Engineer: The target is an Hsp20/alpha crystallin family protein from Betaproteobacteria: MARLMDDQPMMRIDLKEDDKQFVVTAELPGVNKEDIKVSIEGNQVSLSAEVKREKEEKDGERVLRSERYHGRVARTLLLDDSVDQAKSKARYENGVLELTLPKAQQGVSKLLEIA

The starting binder is a nanobody, numbered sequentially along its chain: QVQLVESGGGLVQAGGSLRLSCAASRRISSDYAMAWFRQAPGKEREFVAKIGLDINLLTYGDSVKGRFTISRDKGKNTVYLQMDSLKPEDTAVYYCAAIRTERGTNDPEYYAYWGQGTQVTVSS

Predicted structure:
Amino acid sequence: MARLMDDQPMMRIDLKEDDKQFVVTAELPGVNKEDIKVSIEGNQVSLSAEVKREKEEKDGERVLRSERYHGRVARTLLLDDSVDQAKSKARYENGVLELTLPKAQQGVSKLLEIA
Amino acid sequence: QVQLVESGGGLVQAGGSLRLSCAASRRISSDYAMAWFRQAPGKEREFVAKIGLDINLLTYGDSVKGRFTISRDKGKNTVYLQMDSLKPEDTAVYYCAAIRTERGTNDPEYYAYWGQGTQVTVSS
């Protein structure tokens, strides 16, 4: 049997938006936090992670089936607004990465007073 | 209680590269982020780059995007700033700093821990 399934997974995400922020939720099961990278540049958000292999098999073990993906997964998002990178936050729990990405504030309009 | 020590500064010609290191005196909790700031003579301290110690959340100041890369050791005690394509305007004292990630700011006023700085000079 050559292959059981298409095993080139795309990082699955949800993207939500309100007046003030974006929230990105990404499924990244079985990843160490230190192997996750998130980079924010203007309106671009890049996510990547390395899914590492488990330790070598124990004595007497044989691999009978291996369907889990190992290697790099990545996703790049282009948002409609720029992100306030200073206030952006990330957390990873239970195989899910959550990014809270506040929108960058626009410049303040001046009102010039003529005396 | 945590001491931050920068190293790797020096003199370099424009277009060159330097790698700065920031060593912490002990392991810093994953609730923190570590950042690089710089201060040129007569200017305010400017945010350069930040990396979260839980998730590698990387952010960069506008003036260094594409040229500087922040990273850290697997042991989480040392943070690096790789500076490529250096320009004379990158000349400054570079400071390592740490902040709890929940603070959500790149304003130096809110950073709790600071190193003494290392001089970077970029000649034309």
């Amino acid at each position: 049997m050559a292959r059981l399934m298409d095993d080139q997974p795309m990082m699955r995400i949800d993207l939500k938006e309100d007046d003030k922020q974006f929230v990105v939720t990404a499924e990244l099961p079985g990843v160490n936090k230190e192997d996750i990278k998130v980079s924010i540049e203007g309106n671009q958000v890049s996510l990547s992670a390395e899914v590492k292999r488990e330790k070598e098999e124990k004595d007497g073990e044989r691999v009978l089936r291996s369907e889990r993906y190992h290697g790099r997964v990545a996703r790049t998002l282009l948002l409609d607004d720029s992100v306030d990178q200073a206030k952006s936050k990330a957390r990873y729990e239970n195989g899910v990465l959550e990014l809270t990405l506040p929108k960058a504030q626009q410049g303040v309009s001046k009102l010039l007073e003529i005396a | 209680q945590v001491q931050l020590v920068e190293s790797g500064g020096g003199l370099v010609q424009a277009g060159g590269s330097l790698r700065l290191s920031c060593a912490a005196s002990r392991r810093i909790s994953s609730d923190y982020a570590m950042a690089w700031f710089r201060q040129a003579p007569g200017k305010e301290r400017e945010f350069v780059a930040k990396i979260g110690l839980d998730i590698n959340l990387l952010t960069y100041g506008d003036s260094v995007k594409g040229r500087f890369t922040i990273s850290r050791d697997k042991g989480k005690n040392t943070v690096y700033l790789q500076m490529d394509s250096l320009k004379p305007e990158d000349t400054a004292v570079y400071y390592c700093a740490a902040i709890r990630t929940e603070r959500g700011t790149n304003d130096p006023e809110y950073y709790a821990y600071w190193g003494q700085g290392t001089q970077v000079t970029v000649s034309s």

Analyst: Every structure and binding outcome here comes from a computed prediction, not a measurement.

Engineer: The first candidate edits the binder's CDR2 with Ile55 to Tyr, Leu58 to Ile and Thr59 to Ile. Ile55 nestles among target Lys33, Ile36, Ala90, Arg91, Tyr92 and Leu97. Leu58 makes backbone hydrogen bonds with target Val38 and Ile40, and Thr59 rests on target Gln85. How does it compare with the starting design, our reference?

Analyst: It is predicted to bind far worse, with no reliable pose. Tyrosine may be too bulky for that largely hydrophobic pocket, but three simultaneous edits leave the cause open.

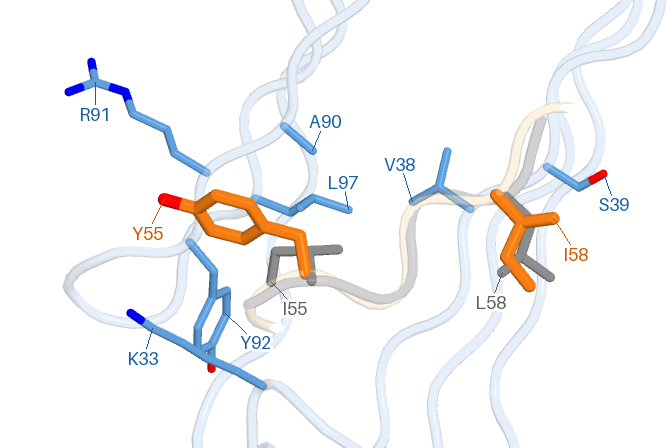
Ile55 to Tyr and Leu58 to Ile, overlaid on the earlier pose near target Val38, Ala90 and Tyr92, with old side chains gray, new ones orange and target residues blue. Dashes in these pictures mark polar contacts in a single prediction; only those that persist from model to model count as bonds in the text.

Engineer: What consequence do Lys50 to Leu, Leu58 to Met and Thr59 to Asp have? Lys50, also in CDR2, only grazes target Ala86, while the other two meet target Val38, Ile40 and Gln85.

Analyst: Predicted binding becomes much weaker, and the placement is uncertain. Removing a positive charge and adding a negative one may be unfavorable here, though no edit is isolated.

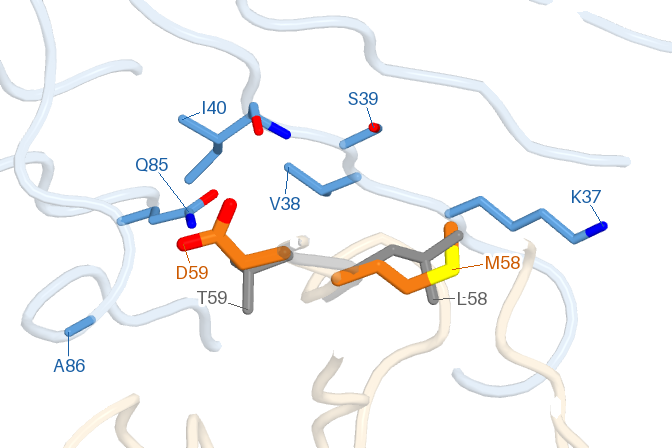
Leu58 to Met and Thr59 to Asp, overlaid on the earlier pose beside target Val38, Ile40 and Gln85.

Engineer: Do Thr59 to Ser and Ala112 to Asp strengthen binding? Thr59 lies against target Gln85, and Ala112 in CDR3 has no lasting target contact.

Analyst: Yes, the model has it binding more strongly, so both edits enter the reference. Ser59 still meets Gln85, Asp112 stays clear, and binder Leu58 gains contact with target Lys37. Dropping threonine's methyl may let CDR2 settle closer, but the credit cannot be divided.

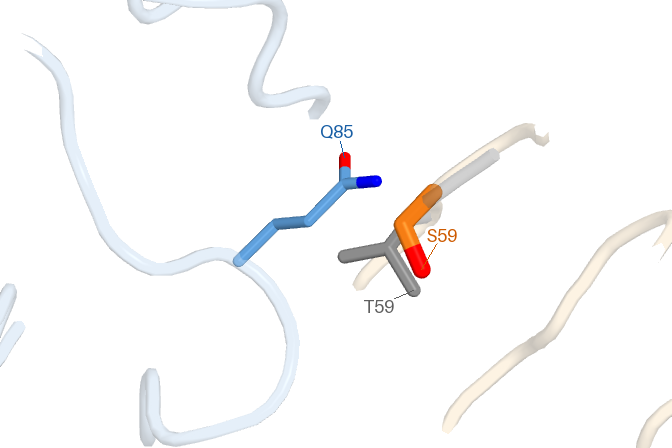
Thr59 to Ser beside target Gln85.

Engineer: What's the likely effect of Leu58 to Ile alone? The leucine now leans on target Lys37 and Ser39, keeping its backbone bonds to Val38 and Ile40.

Analyst: Likely a gain in predicted binding, and this becomes the reference. Ile58 retains the backbone bonds and Lys37, though not the Ser39 contact. Beta-branched residues favor an extended backbone, which may steady the pairing with the target's strand.

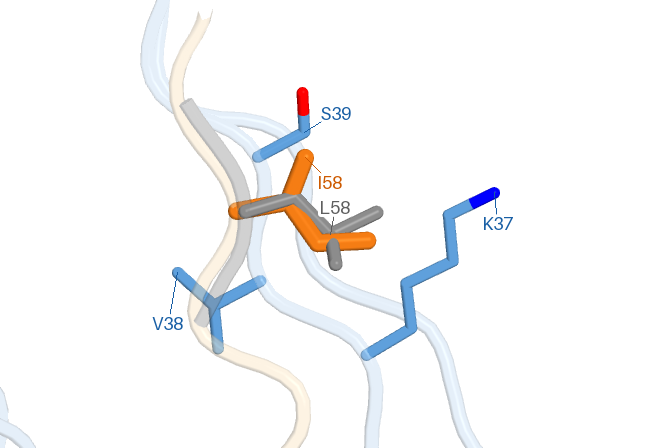
Leu58 to Ile with target Lys37, Val38 and Ser39.

Engineer: How does Thr105 to Gly compare with the reference? This CDR3 threonine only brushes target Ala86.

Analyst: It is predicted to bind worse. Gly105 makes a backbone hydrogen bond with Ala86, so the contacts don't explain the loss. Perhaps glycine leaves the loop too flexible.

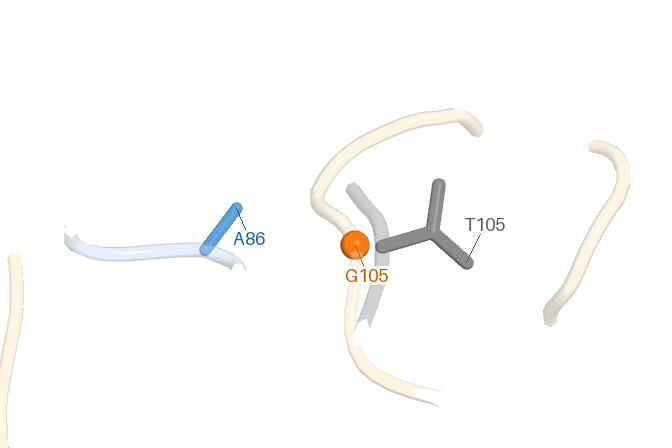
Thr105 to Gly beside target Ala86.

Engineer: What does Leu57 to Asp do to binding? The CDR2 leucine sits against target Val38, Ile40 and Lys89.

Analyst: Computed binding becomes far weaker, with no dependable pose. Aspartate probably gives up hydrophobic packing and forces a charge against Val38 and Ile40, where shedding water is costly.

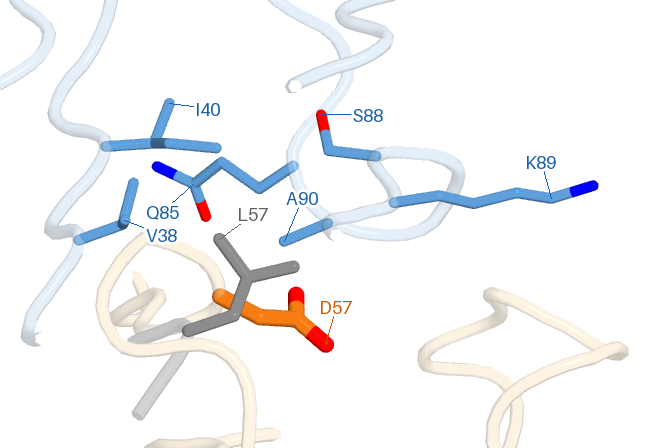
Leu57 to Asp, overlaid on the earlier pose among target Val38, Ile40 and Lys89.

Engineer: Is a candidate with Ile55 to Leu, Asn56 to Met and Leu57 to Met predicted to bind more strongly? Ile55 and Leu57 occupy their hydrophobic sites. Between them, Asn56 hydrogen-bonds to the backbone of target Glu34, Ile36 and Val38 and touches Lys37.

Analyst: No, it appears to bind much more weakly, and no pose is convincing. Methionine cannot reproduce asparagine's side-chain hydrogen bonds, but the reshaped neighbors could matter too.

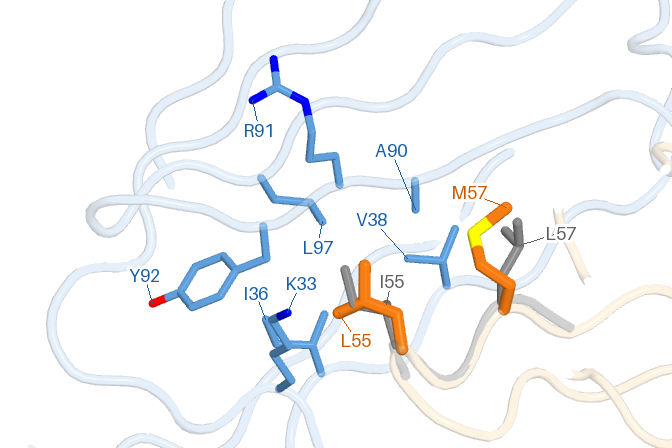
Ile55 to Leu and Leu57 to Met near target Ile36, Val38 and Tyr92.

Engineer: What should we expect from Leu57 to Phe with Asn106 to Leu? Leu57 covers target Val38, Ile40 and Lys89, and Asn106 in CDR3 rests on target Ala86.

Analyst: A large predicted loss, without a settled pose. The ring may overfill the site, or the loop may need its polar asparagine.

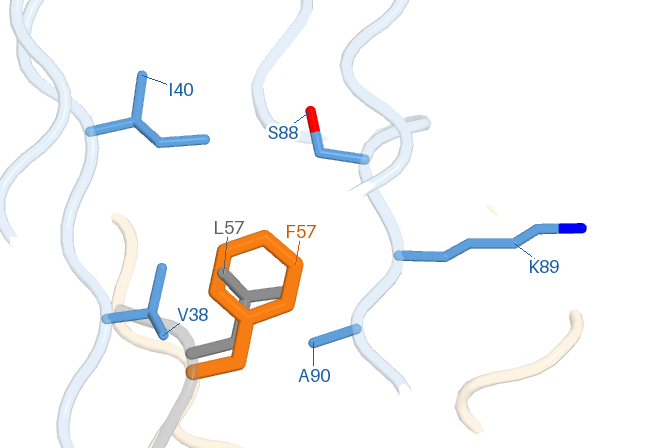
Leu57 to Phe near target Val38, Ile40 and Lys89.

Engineer: How do Leu57 to Lys, Ile58 to Val and Gly104 to Ser fare together? The first two lie along target Lys37, Val38, Ile40 and Lys89, while Gly104 in CDR3 skims target Ala86 and Lys87.

Analyst: They are modelled as far worse than the reference, with no trustworthy placement. A charge at 57 is again a plausible cause, though not isolated here.

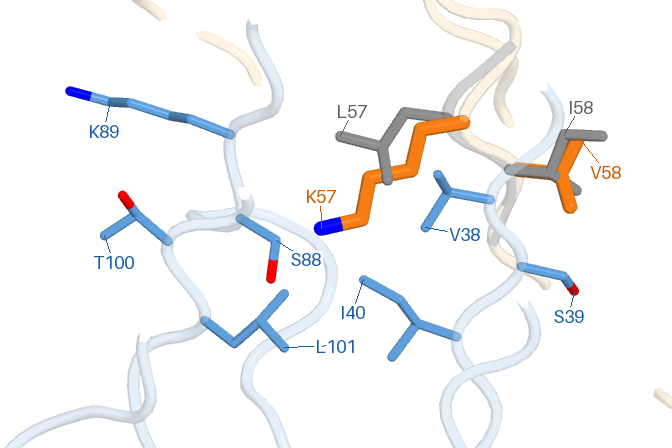
Leu57 to Lys and Ile58 to Val, overlaid on the earlier pose near target Val38, Ile40 and Lys89.

Engineer: What consequence does Thr105 to Ser have, given the threonine's faint contact with target Ala86?

Analyst: Essentially none; predicted binding is unchanged and the reference stays. Ser105 also grazes Ala86, and binder Lys50 gains a hydrogen bond to that residue's backbone without evident benefit. Threonine's methyl seems dispensable, whereas losing the whole side chain was not tolerated as well.

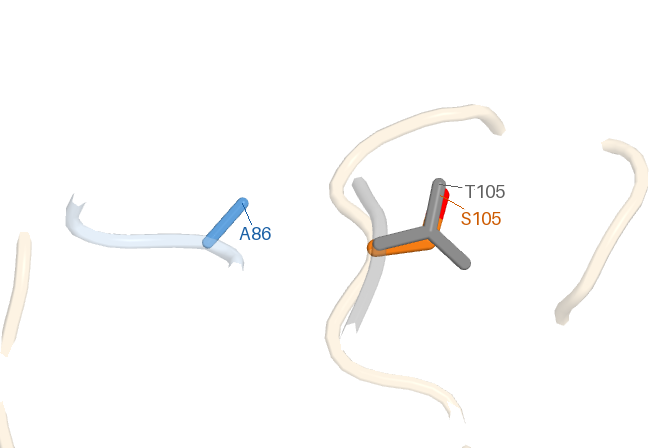
Thr105 to Ser beside target Ala86.

Engineer: Does Ser59 to Asn bind more strongly? The serine touches target Gln85.

Analyst: No, the prediction is comparable, so serine stays. Asn59 meets Gln85 too, suggesting that either small, neutral polar residue serves.

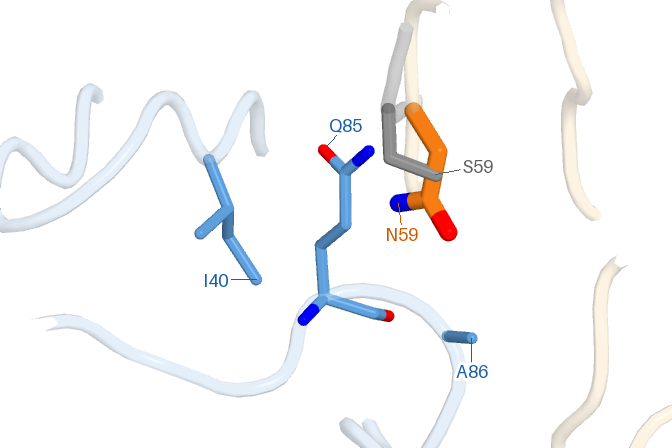
Ser59 to Asn near target Ile40, Gln85 and Ala86.

Engineer: What's the likely effect of Ile58 to Arg with Gly104 to Arg? Ile58 pairs with the target's strand and touches its Lys37, and Gly104 lightly meets target Ala86 and Lys87.

Analyst: Likely a large loss, as the model finds no firm pose. Each arginine would bring positive charge near a target lysine, so either could be responsible.

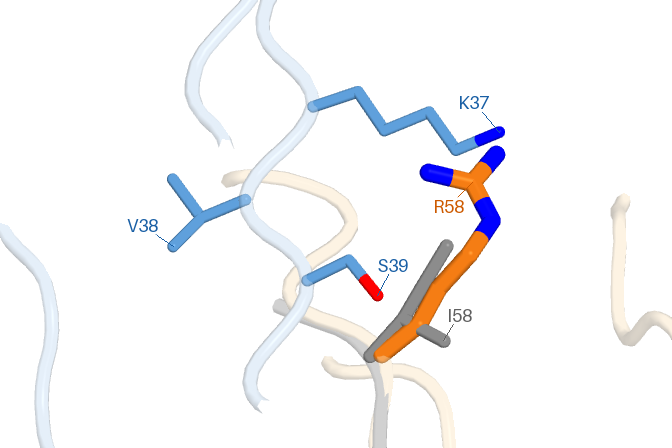
Ile58 to Arg, overlaid on the earlier pose beside target Lys37, Val38 and Ser39.

Engineer: How does Gly104 to Lys alone compare, at that same light contact with target Ala86 and Lys87?

Analyst: It is predicted to bind far worse, with its position unresolved. The loop may need glycine's small size or backbone freedom, and target Lys87 may repel the charge. Even a residue with little contact can matter.

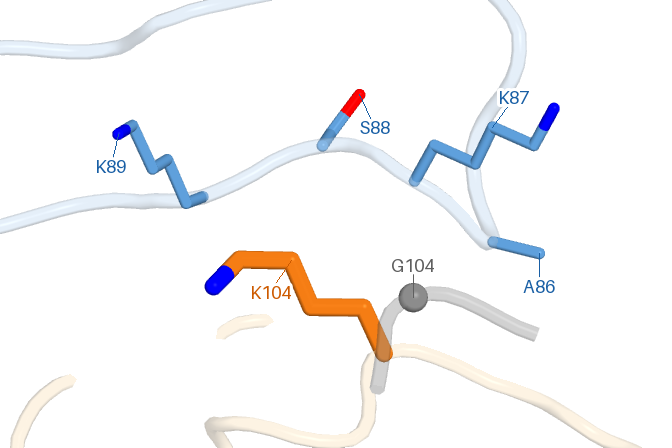
Gly104 to Lys near target Ala86, Lys87 and Lys89.

Engineer: What follows from Asp54 to Tyr? This CDR2 aspartate lies against target Lys33 and forms a salt bridge with it.

Analyst: Predicted binding becomes much weaker, and no clear pose emerges. Tyrosine removes the lysine's charge partner and adds bulk, and both probably hurt.

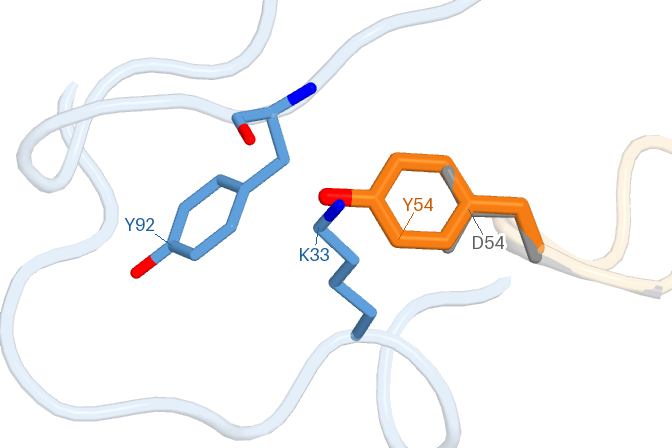
Asp54 to Tyr, overlaid on the earlier pose near target Lys33 and Tyr92.

Engineer: Is Ile55 to Tyr on its own predicted to bind more strongly? The isoleucine fits among target Ile36, Ala90, Arg91 and Tyr92.

Analyst: No, it appears far weaker, with no credible pose. The pocket seems unable to take a large ring with a hydroxyl. This edit could account for the first candidate's loss by itself.

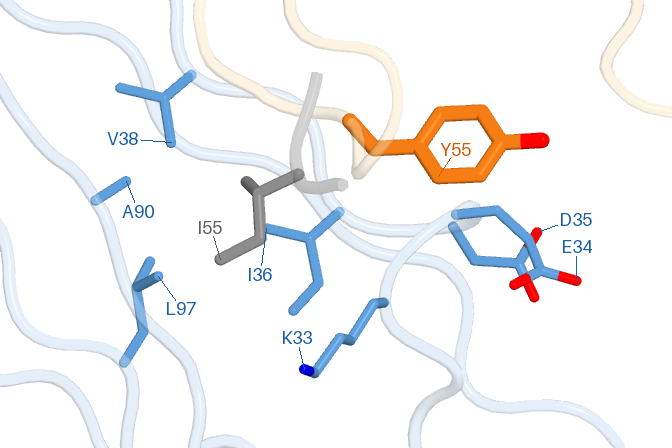
Ile55 to Tyr, overlaid on the earlier pose near target Ile36, Ala90 and Leu97.

Engineer: What's the likely effect of Asn106 to Ser? The asparagine sits against target Ala86.

Analyst: A large drop in computed binding. Ser106 only grazes Ala86, and binder Leu57 loses contact with target Ile40. Asparagine may support the loop arrangement that seats CDR2, though these small shifts hardly explain so large a drop.

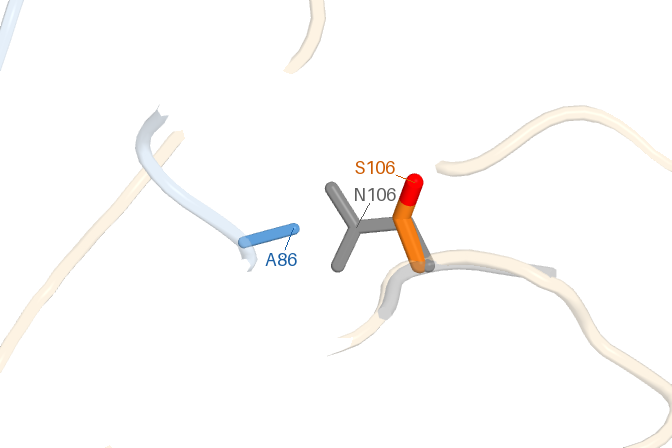
Asn106 to Ser beside target Ala86.

Engineer: How do Asp54 to Glu, Ser59 to Gly and Arg103 to Lys compare with the reference? Asp54 bridges to target Lys33, Ser59 touches target Gln85, and Arg103 in CDR3 has no steady partner.

Analyst: The candidate is predicted to bind better, and all three edits enter the reference. Glu54 keeps the salt bridge, Gly59 skims target Ile40 and Gln85, and Lys103 stays clear. Binder Asn106 loosens its contact with target Ala86. Glutamate's reach or glycine's compactness may help, but neither is isolated.

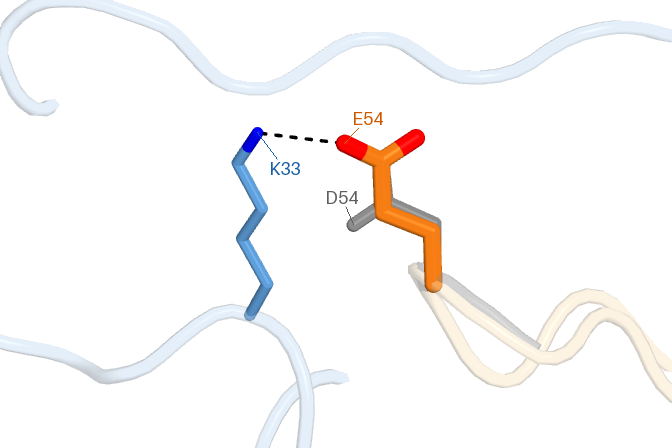
Asp54 to Glu beside target Lys33.

Engineer: What consequence do Glu54 to Asp, Gly104 to Pro and Asn106 to Asp have? Glu54 pairs with target Lys33, Gly104 brushes target Ala86 and Lys87, and Asn106 brushes target Gln85 and Ala86.

Analyst: Modelled binding becomes far weaker. Asp54 merely grazes target Lys33 and Glu34, Pro104 grazes Lys87, and Asp106 loses steady contact. Binder Lys74 no longer sits near the like charge of target Lys52, but that relief is evidently not enough. Aspartate made the salt bridge in earlier references, so the CDR3 edits are the likelier cause.

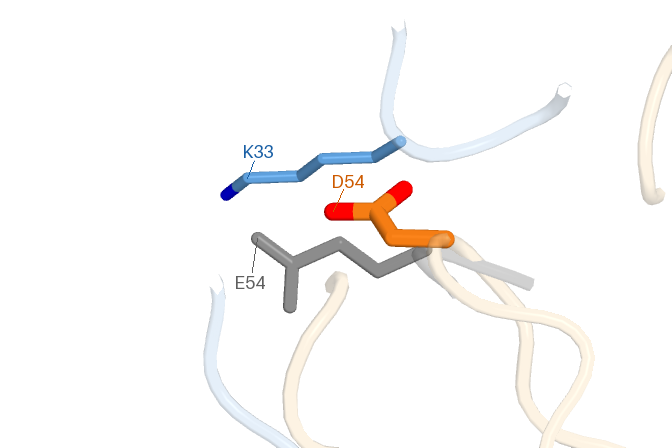
Glu54 to Asp beside target Lys33.

Engineer: Do Ile55 to Val, Leu57 to Ser and Gly59 to Ala strengthen binding? Ile55 fills the pocket by target Ile36 and Tyr92, Leu57 covers target Val38 and Ile40, and Gly59 skims target Ile40 and Gln85.

Analyst: No, predicted binding is much weaker, with no stable placement. Shrinking both hydrophobic side chains probably leaves their sites underfilled, though alanine's share is unknown.

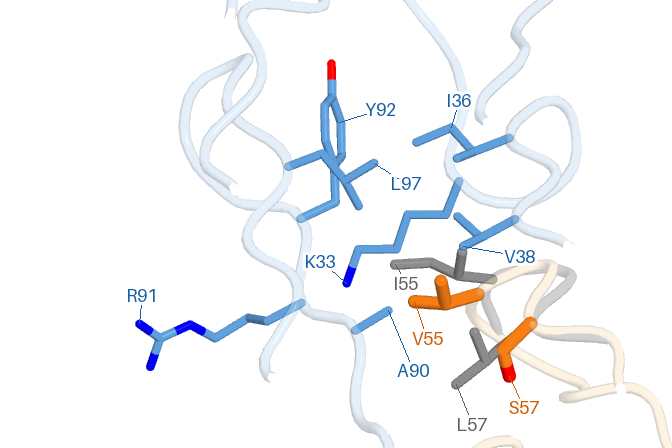
Ile55 to Val and Leu57 to Ser, overlaid on the earlier pose near target Ile36, Val38 and Tyr92.

Engineer: Which design is best overall?

Analyst: The one carrying Glu54, Ile58, Gly59, Lys103 and Asp112. It is predicted to bind far better than the start, with a confidently modelled interface: QVQLVESGGGLVQAGGSLRLSCAASRRISSDYAMAWFRQAPGKEREFVAKIGLEINLIGYGDSVKGRFTISRDKGKNTVYLQMDSLKPEDTAVYYCAAIRTEKGTNDPEYYDYWGQGTQVTVSS

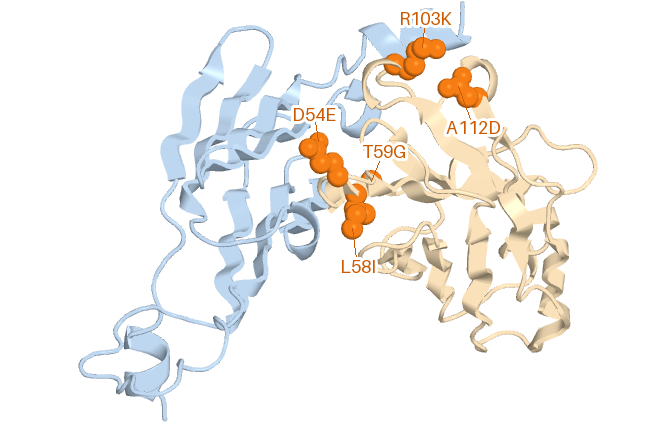
The whole final complex, with the target pale blue, the binder pale orange and side chains that differ from the start as orange spheres.

Engineer: What does this target want from a binder?

Analyst: The predictions favor a CDR2 that pairs backbone to backbone with the target's strand from Ile36 to Ile40. Binder Asn56 and position 58 supply those bonds, with isoleucine preferred over leucine at 58. Binder Ile55 and Leu57 provide medium-sized aliphatic side chains for the neighboring hydrophobic sites, and an acidic residue at 54 meets target Lys33. Position 59 accepts small, neutral residues such as serine, asparagine or glycine. Framework Lys65 touches target Glu41 and Lys74 forms a salt bridge with target Asp35, though neither is tested by an edit.

In CDR3, the predictions favor keeping Gly104, Asn106 and threonine or serine at 105, despite their light contacts. Single edits argue against tyrosine at 54 or 55, aspartate at 57, lysine at 104, glycine at 105 and serine at 106. More broadly, they suggest avoiding extra bulk or buried charge at the hydrophobic sites, and anything that disturbs the loop beside target Ala86.